# Designing a nanobody against a Rubritalea acyl-CoA thioester hydrolase

The target is an acyl-CoA thioester hydrolase from Rubritalea: MKEFPVYERRVQFCDTDMARIVHFSKVLCMVEEAEHALLHDIGVPAVDRDGGFPKVHVEIDYRSPLRYRDIAAIQFRLLEVGSKSLSYGFRIYVGERLAAEGRITTVLIDMEGKSRVISDEWRQTLSEYVADWEDVGQLGA

The starting nanobody, numbered sequentially rather than by an antibody scheme: EVQLVESGGGLVQAGGSLRLSCVASGITVDGRYLAWYRQPPGNERDWVATIGSLSIYYADSVKGRFTVSRDNAKNTLYLQMNSLEPEDTATYYCWDLSYSIWGQGTLVTVSS

Modelled complex:
Amino acid sequence: MKEFPVYERRVQFCDTDMARIVHFSKVLCMVEEAEHALLHDIGVPAVDRDGGFPKVHVEIDYRSPLRYRDIAAIQFRLLEVGSKSLSYGFRIYVGERLAAEGRITTVLIDMEGKSRVISDEWRQTLSEYVADWEDVGQLGA
Amino acid sequence: EVQLVESGGGLVQAGGSLRLSCVASGITVDGRYLAWYRQPPGNERDWVATIGSLSIYYADSVKGRFTVSRDNAKNTLYLQMNSLEPEDTATYYCWDLSYSIWGQGTLVTVSS
Repeated sequence: MKEFPVYERRVQFCDTDMARIVHFSKVLCMVEEAEHALLHDIGVPAVDRDGGFPKVHVEIDYRSPLRYRDIAAIQFRLLEVGSKSLSYGFRIYVGERLAAEGRITTVLIDMEGKSRVISDEWRQTLSEYVADWEDVGQLGA
Repeated sequence: EVQLVESGGGLVQAGGSLRLSCVASGITVDGRYLAWYRQPPGNERDWVATIGSLSIYYADSVKGRFTVSRDNAKNTLYLQMNSLEPEDTATYYCWDLSYSIWGQGTLVTVSS
């Protein structure tokens, strides 16, 4: 199983809303930053000239708020490589505090939006990063 | 094989200082999300400090007294503990989030 770096980024003012915390939808944008950073680093681009990996399913639990200037630490792990799909788990921390956790699923599509099979080359690369979610570490007890 | 090995524990009088080391092998410490935990005798493990690429955090009970750092050249994570109190008596562990692995621990005993 190859290493997945934790993706860190500071909460910006434009991430927040009138409740003075990160808007619930902006949390998903942070998860997408982590997804794209991973895919870029391993050579399986999230979007290119031939298509991309749009999200088709999202589950998220909001455990505690993210606030302006917090540094969000995003644990993001590939859990399954399907025929046309990728499934991921994520957790977002501020220090040891869990802010959010969930799952996302993406599907590979062509330029016309039609789903297509993940190539053997990409499958071989991606399979090296698959983790069992129960084995992925958690901060804070 | 990825391993974390803690060292530097021992007996120290209250008010004293101690520096713990966690030497990594099979991984580099540079840029990683690493933590120190401690387990007081007969109790659960408690979080102590975390160091990431952009962030450093401390438990309220140790803030201002403990400092976490890393030395990339030695591939080592440090915990500098100052103004030690008997409540700091515990086995100290380093931990890596990405691999979800623990070291064997190093015992710190703080006498009154």

Everything said here about binding is inferred from computed structures, with no measurement behind it.

## CDR1, CDR2 and the target's strands

The first variant makes Y33E and S55R in the starting design, our initial template. In CDR1, Tyr33 lies against the target's Val6, Glu8, Ala73 and Leu139 and hydrogen-bonds to the Gly95 backbone. In CDR2, Ser55 hydrogen-bonds to target Glu8 and touches Ile71.

The variant ranks far worse and is dropped. It cannot be placed reliably on the target, so its contacts are unknown. Plausibly, a carboxylate near Glu8 is a poor replacement for a packed ring, although the bulky arginine may also interfere.

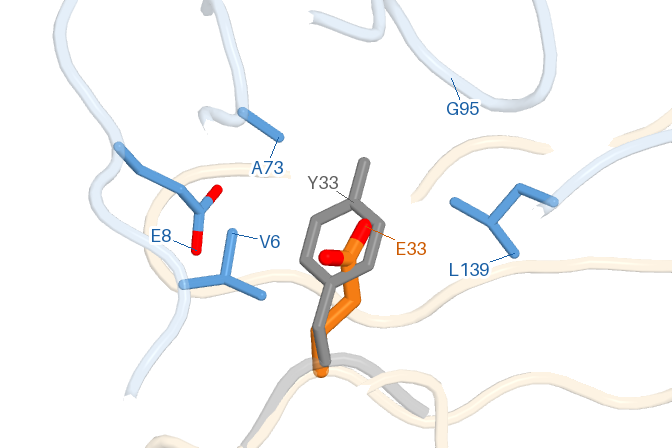
Y33E laid onto the template's pose near target Val6, Glu8, Ala73 and Leu139, with the old side chain gray, the new one orange and target residues blue. Each close-up shows one of several predicted models, with close polar atoms joined by dashes; a bond that most other predictions lack is treated as absent in the text.

The next substitution is T50I, at a CDR2 threonine with no consistent target contact. It is predicted to strengthen binding greatly, and this variant becomes the template. Ile50 rests against target Gly95 and Glu96, while binder Tyr57 loses a contact with Val94. Isoleucine keeps threonine's branched shape but is larger and nonpolar, so it probably fills space left open beside this target loop.

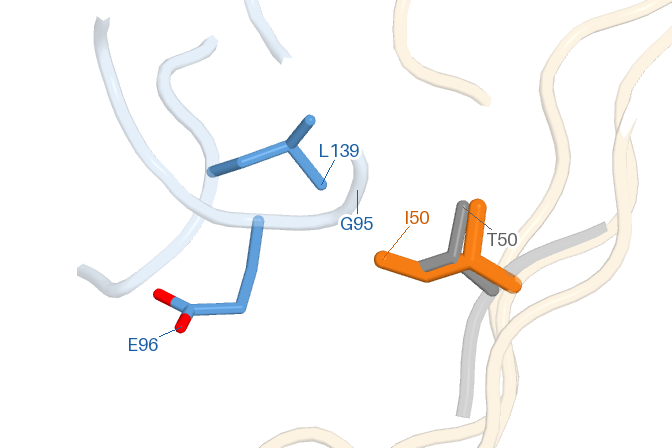
T50I beside target Gly95, Glu96 and Leu139.

S53R and S100N come together. Ser53 hydrogen-bonds to target Glu8 through both backbone and side chain, while Ser100 in CDR3 only grazes the target's Asp135, Val136 and Gly137.

The pair ranks higher, and both are carried forward. Arg53 keeps the backbone bond, and its side chain bonds to the Glu8 backbone. Asn100 hydrogen-bonds to the Asp135 backbone and settles against Val136 and Gly137, though binder Leu97 loses contact with target Gln75 and Tyr93. Asparagine's longer reach may help, but the two contributions cannot be separated.

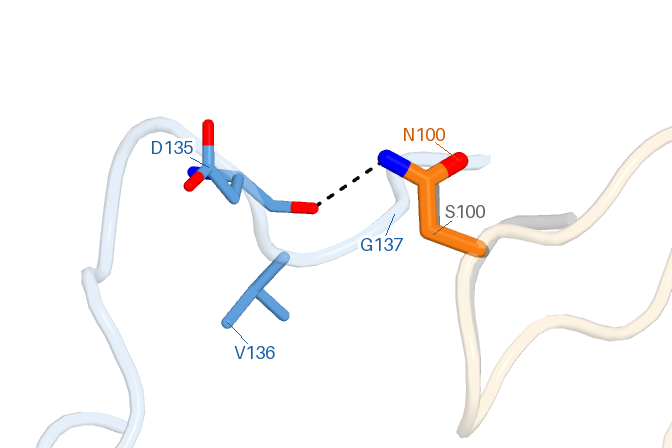
S100N with target Asp135, Val136 and Gly137.

L54D and Y57L both alter CDR2. Leu54 lies against target Glu8 and Ile71, with its backbone bonded to Glu8, and Tyr57 is modelled here against target Val94 and Gly95.

This variant ranks far lower, leaving the template unchanged. No dependable binding arrangement emerges. Aspartate would put negative charge beside Glu8 and remove nonpolar cover from Ile71, but losing the ring at position 57 could matter too.

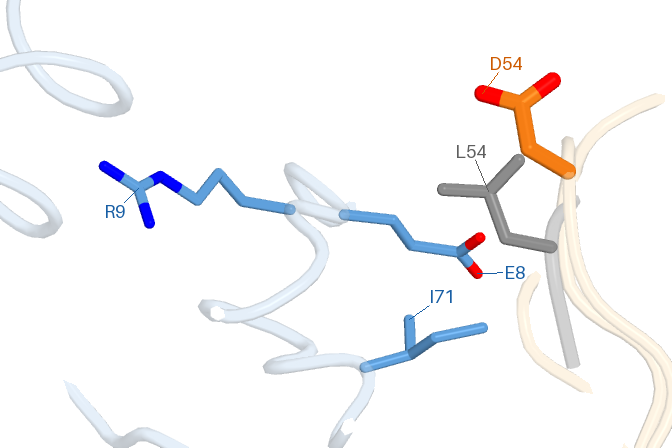
L54D near target Glu8, Arg9 and Ile71.

Y57E changes only the tyrosine that covers target Val94 and Gly95. Binding is predicted to weaken, so the tyrosine stays. Of those two partners, Glu57 retains only Gly95. Nearby, binder Ser55 leaves target Ile71 and adds a backbone bond to Glu8, and binder Leu54 picks up target Arg9. A broad ring probably suits this uncharged patch better than a carboxylate, particularly with target Glu96 next door.

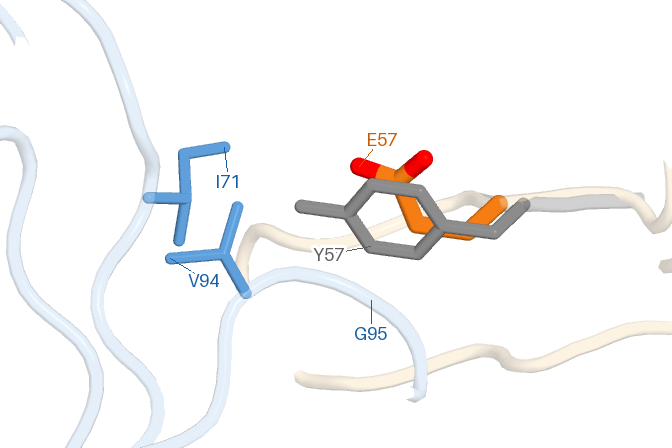
Y57E with target Ile71, Val94 and Gly95.

## CDR3 and the surface around target Val6 and Leu139

Y33L and Y99K replace two binder tyrosines. Tyr33 spans target Val6, Glu8, Ala73 and Leu139, and Tyr99 leans on target Glu3.

The variant ranks about level with the template and is not adopted. Leu33 reaches only Val6, whereas Lys99 forms a salt bridge with Glu3 and a hydrogen bond to the target's Met1 backbone. Binder Ser98 loses its bond to target Phe4. Gains and losses may cancel, or neither substitution may matter much.

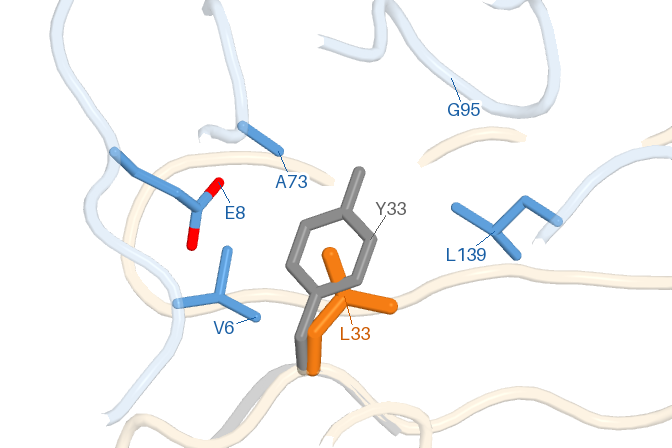
Y33L among target Val6, Glu8, Ala73 and Leu139.

Next come L97P and N100D. Leu97 sits against target Val6, Gly137 and Leu139, while Asn100 bonds to the target's Asp135 backbone and touches Val136 and Gly137.

Together they rank lower and are set aside. Pro97 keeps Val6 and Leu139 but loses Gly137, and its backbone bonds to target Arg77. Binder Ser98 gives up Arg77 and adds bonds to the target backbone at Phe4 and Val6. Asp100 bonds only to the Gly137 backbone. Proline's rigidity may reshape the loop, and aspartate may be unwelcome near the acidic Asp135.

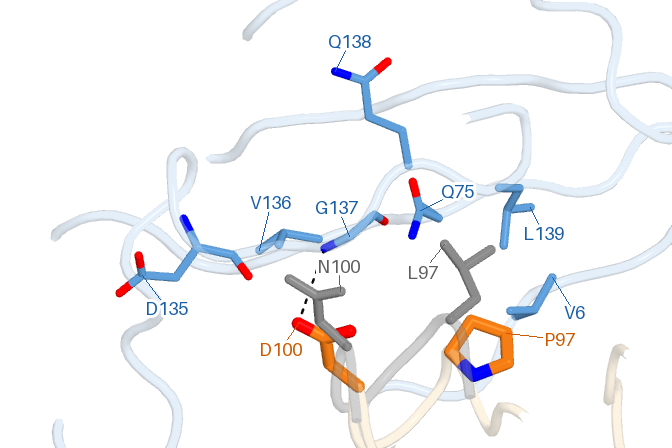
L97P and N100D with target Val6, Gln75 and the stretch from Asp135 to Leu139.

Another variant combines I50T with S98G. In the template, Ile50 contacts target Gly95, Glu96 and Leu139. Ser98 bonds through its side chain to the target's Phe4 backbone, and through its own backbone to target Arg77.

The combination ranks worse, and neither change is kept. Thr50 only brushes Glu96, and Gly98 retains just the Arg77 bond. Given the result for T50I alone, lost packing at position 50 is a likely contributor, while the effect of glycine remains unresolved.

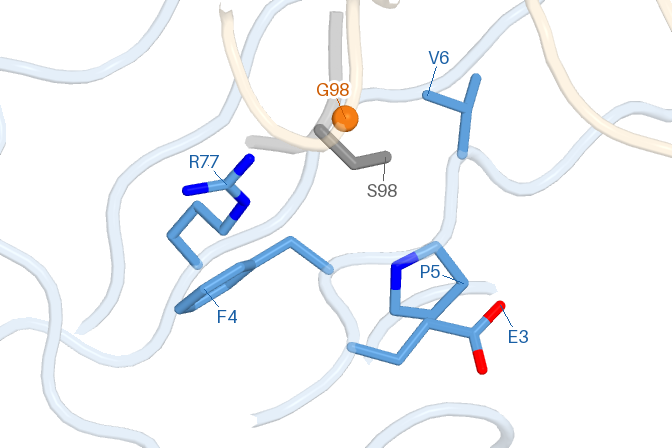
S98G near target Glu3, Phe4, Val6 and Arg77.

Y33R and L97H alter two residues that share target Val6 and Leu139. Tyr33 also touches the target's Glu8 and Ala73, and Leu97 its Gly137.

The substitutions are predicted to weaken binding, so the template stands. Arg33 forms a salt bridge with Glu8 and bonds to the target's Gly95 backbone, but leaves Leu139. His97 gains target Tyr93 and a hydrogen bond to Gln75, but leaves Gly137. Meanwhile, binder Leu54 and Ser55 lose their hydrogen bonds to Glu8. The arginine may be competing with CDR2 for that carboxylate, so an attractive new pairing can come at the expense of existing ones.

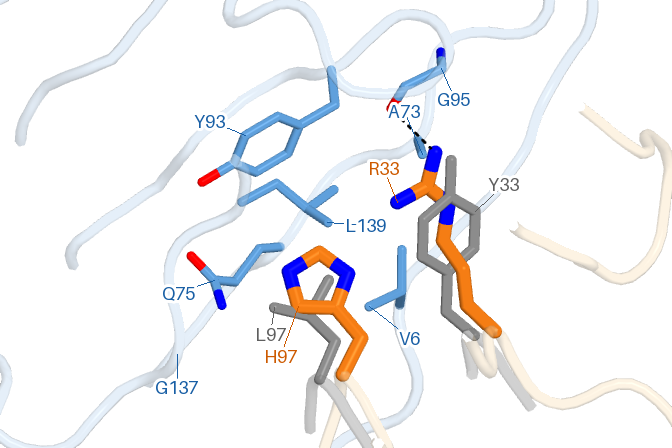
Y33R and L97H with target Val6, Ala73, Gln75, Tyr93 and Leu139.

S55N is paired with L97K. Ser55 bonds to target Glu8 and touches Ile71, and Leu97 contacts target Val6, Gly137 and Leu139.

The result ranks far worse and is discarded. Its position on the target is too uncertain to assign contacts. Burying a lysine charge among nonpolar groups would be costly, and asparagine might also fit poorly where the small serine meets Glu8.

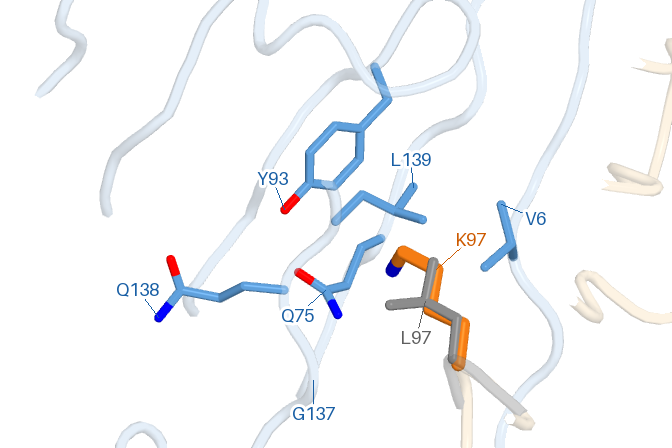
L97K laid onto the template's pose near target Val6, Tyr93, Gly137 and Leu139.

## CDR2 and the acidic residues near the target's N-terminus

R53A and Y99L shorten two binder side chains. Arg53 hydrogen-bonds to target Glu8 through backbone and side chain, and Tyr99 rests on target Glu3.

The ranking is essentially unchanged, and so the template is retained. Ala53 keeps the backbone bond, Leu99 still touches Glu3, and binder Leu97 gains target Tyr93. This suggests that neither long side chain is essential, since smaller residues preserve much of what they do.

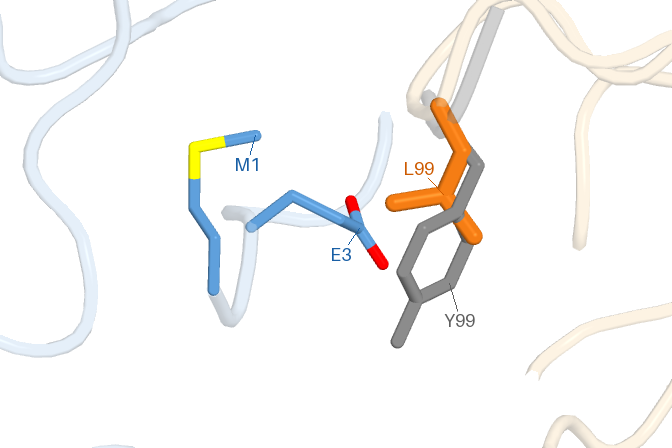
Y99L beside target Met1 and Glu3.

G52A and Y57D affect a glycine that scarcely meets target Glu8 and the tyrosine over target Val94 and Gly95.

Predicted binding weakens greatly, and both are rejected. Ala52 still makes little contact, and Asp57 touches only Gly95. Binder Tyr33 loses target Glu8, and binder Ser98 loses its bond to Phe4. As with Y57E, an acid seems ill suited to position 57. The added methyl at 52 might also strain CDR2, but the contacts do not explain the size of the drop.

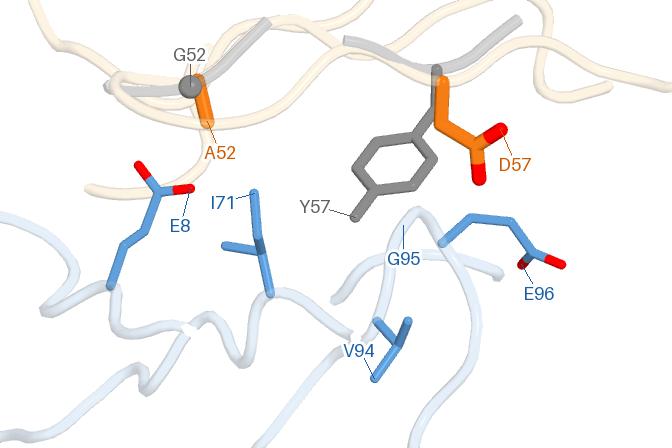
G52A and Y57D with target Glu8, Val94, Gly95 and Glu96.

L54Y puts a ring in place of the leucine that covers target Glu8 and Ile71 and bonds to Glu8 through its backbone. The variant ranks about the same, and leucine is kept. Tyr54 covers the same residues, although that backbone bond disappears, as does the bond from binder Arg53 to the Glu8 backbone. The position appears to tolerate different large, uncharged side chains.

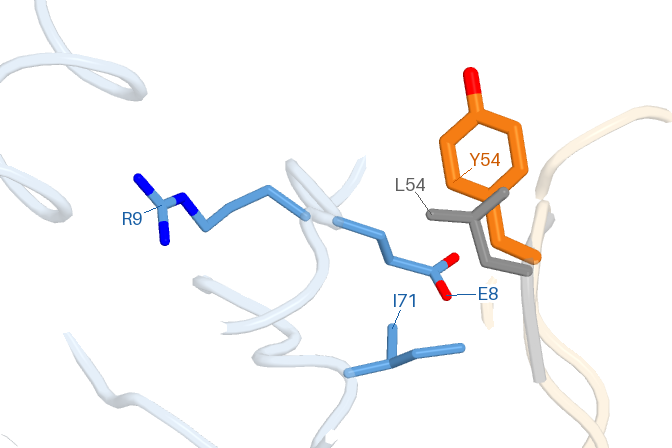
L54Y near target Glu8, Arg9 and Ile71.

## CDR3 between target Glu3 and Gly137

S98N is combined with Y99L. Ser98 bonds to the target's Phe4 backbone and to Arg77, and Tyr99 touches target Glu3.

This variant ranks better and becomes the template. Asn98 preserves both bonds and adds others to target Glu3 and Gln75, while Leu99 stays against Glu3. Binder Leu97 loses target Val6, and binder Asn100 loses Val136. An amide can bridge more partners than a hydroxyl, which is a plausible explanation given that Y99L made little difference alongside R53A. Still, S98N is not tested alone.

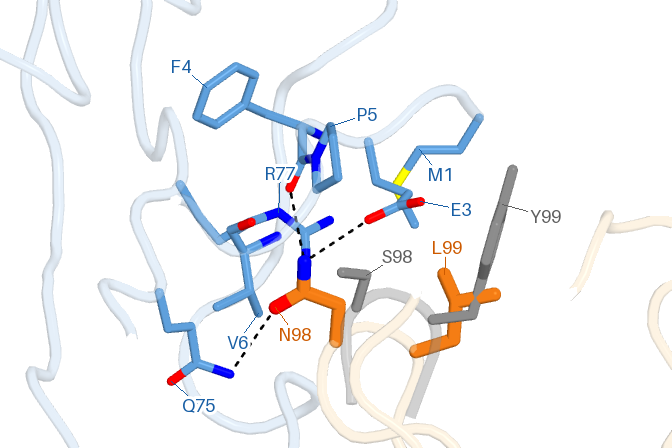
S98N and Y99L with target Glu3, Phe4, Gln75 and Arg77.

L99R and N100Y change neighbours that now touch target Glu3 and Gly137, respectively.

The pair ranks far lower and is not retained. Arg99 makes a salt bridge with Glu3 and Tyr100 stays on Gly137, but binder Leu97 loses both its packing and its backbone bond with Gly137. Binder Ile50 also leaves target Leu139, and binder Asp96 comes close to the like-charged Glu3. These wider disturbances probably outweigh the salt bridge, though either substitution could cause them.

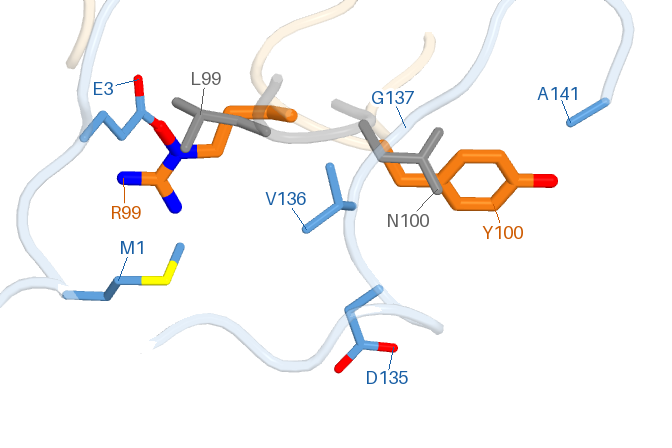
L99R and N100Y with target Glu3, Asp135, Val136 and Gly137.

L97N replaces a leucine that, in this template, nestles against target Tyr93, Gly137, Gln138 and Leu139 and shares a backbone-to-backbone hydrogen bond with Gly137.

This single substitution is predicted to weaken binding sharply, so leucine remains. Asn97 exchanges those contacts for one with target Val6 and a hydrogen bond to Arg77. Its neighbour Asn98 loses its bonds to target Glu3, Phe4 and Gln75. Because the two side chains are similar in size, leucine's nonpolar character probably anchors the loop and positions the next residue.

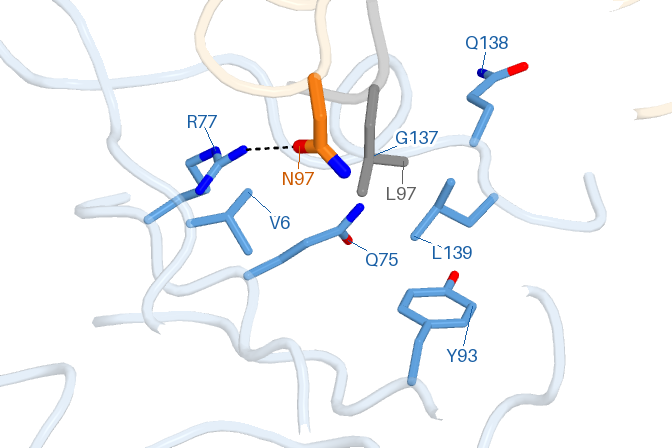
L97N among target Val6, Arg77, Tyr93, Gly137 and Leu139.

## The interface as a whole

The best design carries T50I, S53R, S98N, Y99L and S100N. It ranks far higher than the start, and its interface is predicted with confidence.

Its sequence: EVQLVESGGGLVQAGGSLRLSCVASGITVDGRYLAWYRQPPGNERDWVAIIGRLSIYYADSVKGRFTVSRDNAKNTLYLQMNSLEPEDTATYYCWDLNLNIWGQGTLVTVSS

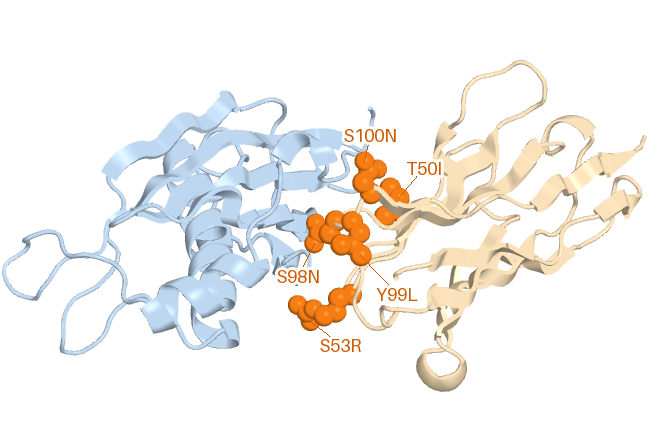
The final complex, with the target pale blue, the binder pale orange and side chains that differ from the start as orange spheres.

The predictions favor nonpolar packing around target Leu139. The clearest evidence is for binder Ile50 and Leu97, where single substitutions show a large advantage over a polar residue. Binder Tyr33 and Trp95 share this patch, although leucine at 33 is tolerated alongside Y99K and Trp95 is never varied. At position 57, tyrosine is preferred over an acid against target Gly95.

Around that core, the predictions favor neutral hydrogen-bonding groups: Ser55 and the CDR2 backbone facing target Glu8, and Asn98 linking target Glu3, Phe4, Gln75 and Arg77. Asn100 fits beside target Gly137. Support for these side chains comes only from paired substitutions. Binder positions 53, 54 and 99 appear more permissive, accepting alanine, tyrosine and leucine, respectively.

The changes to avoid are acids at 57, polar side chains at 97 and a return to threonine at 50. Paired variants also caution against charge at 33, aspartate at 54 and proline at 97. Although the target offers Glu3 and Glu8, no variant that adds a salt bridge to either ranks higher, so the predictions favor preserving the packing and the existing hydrogen bonds over adding complementary charge.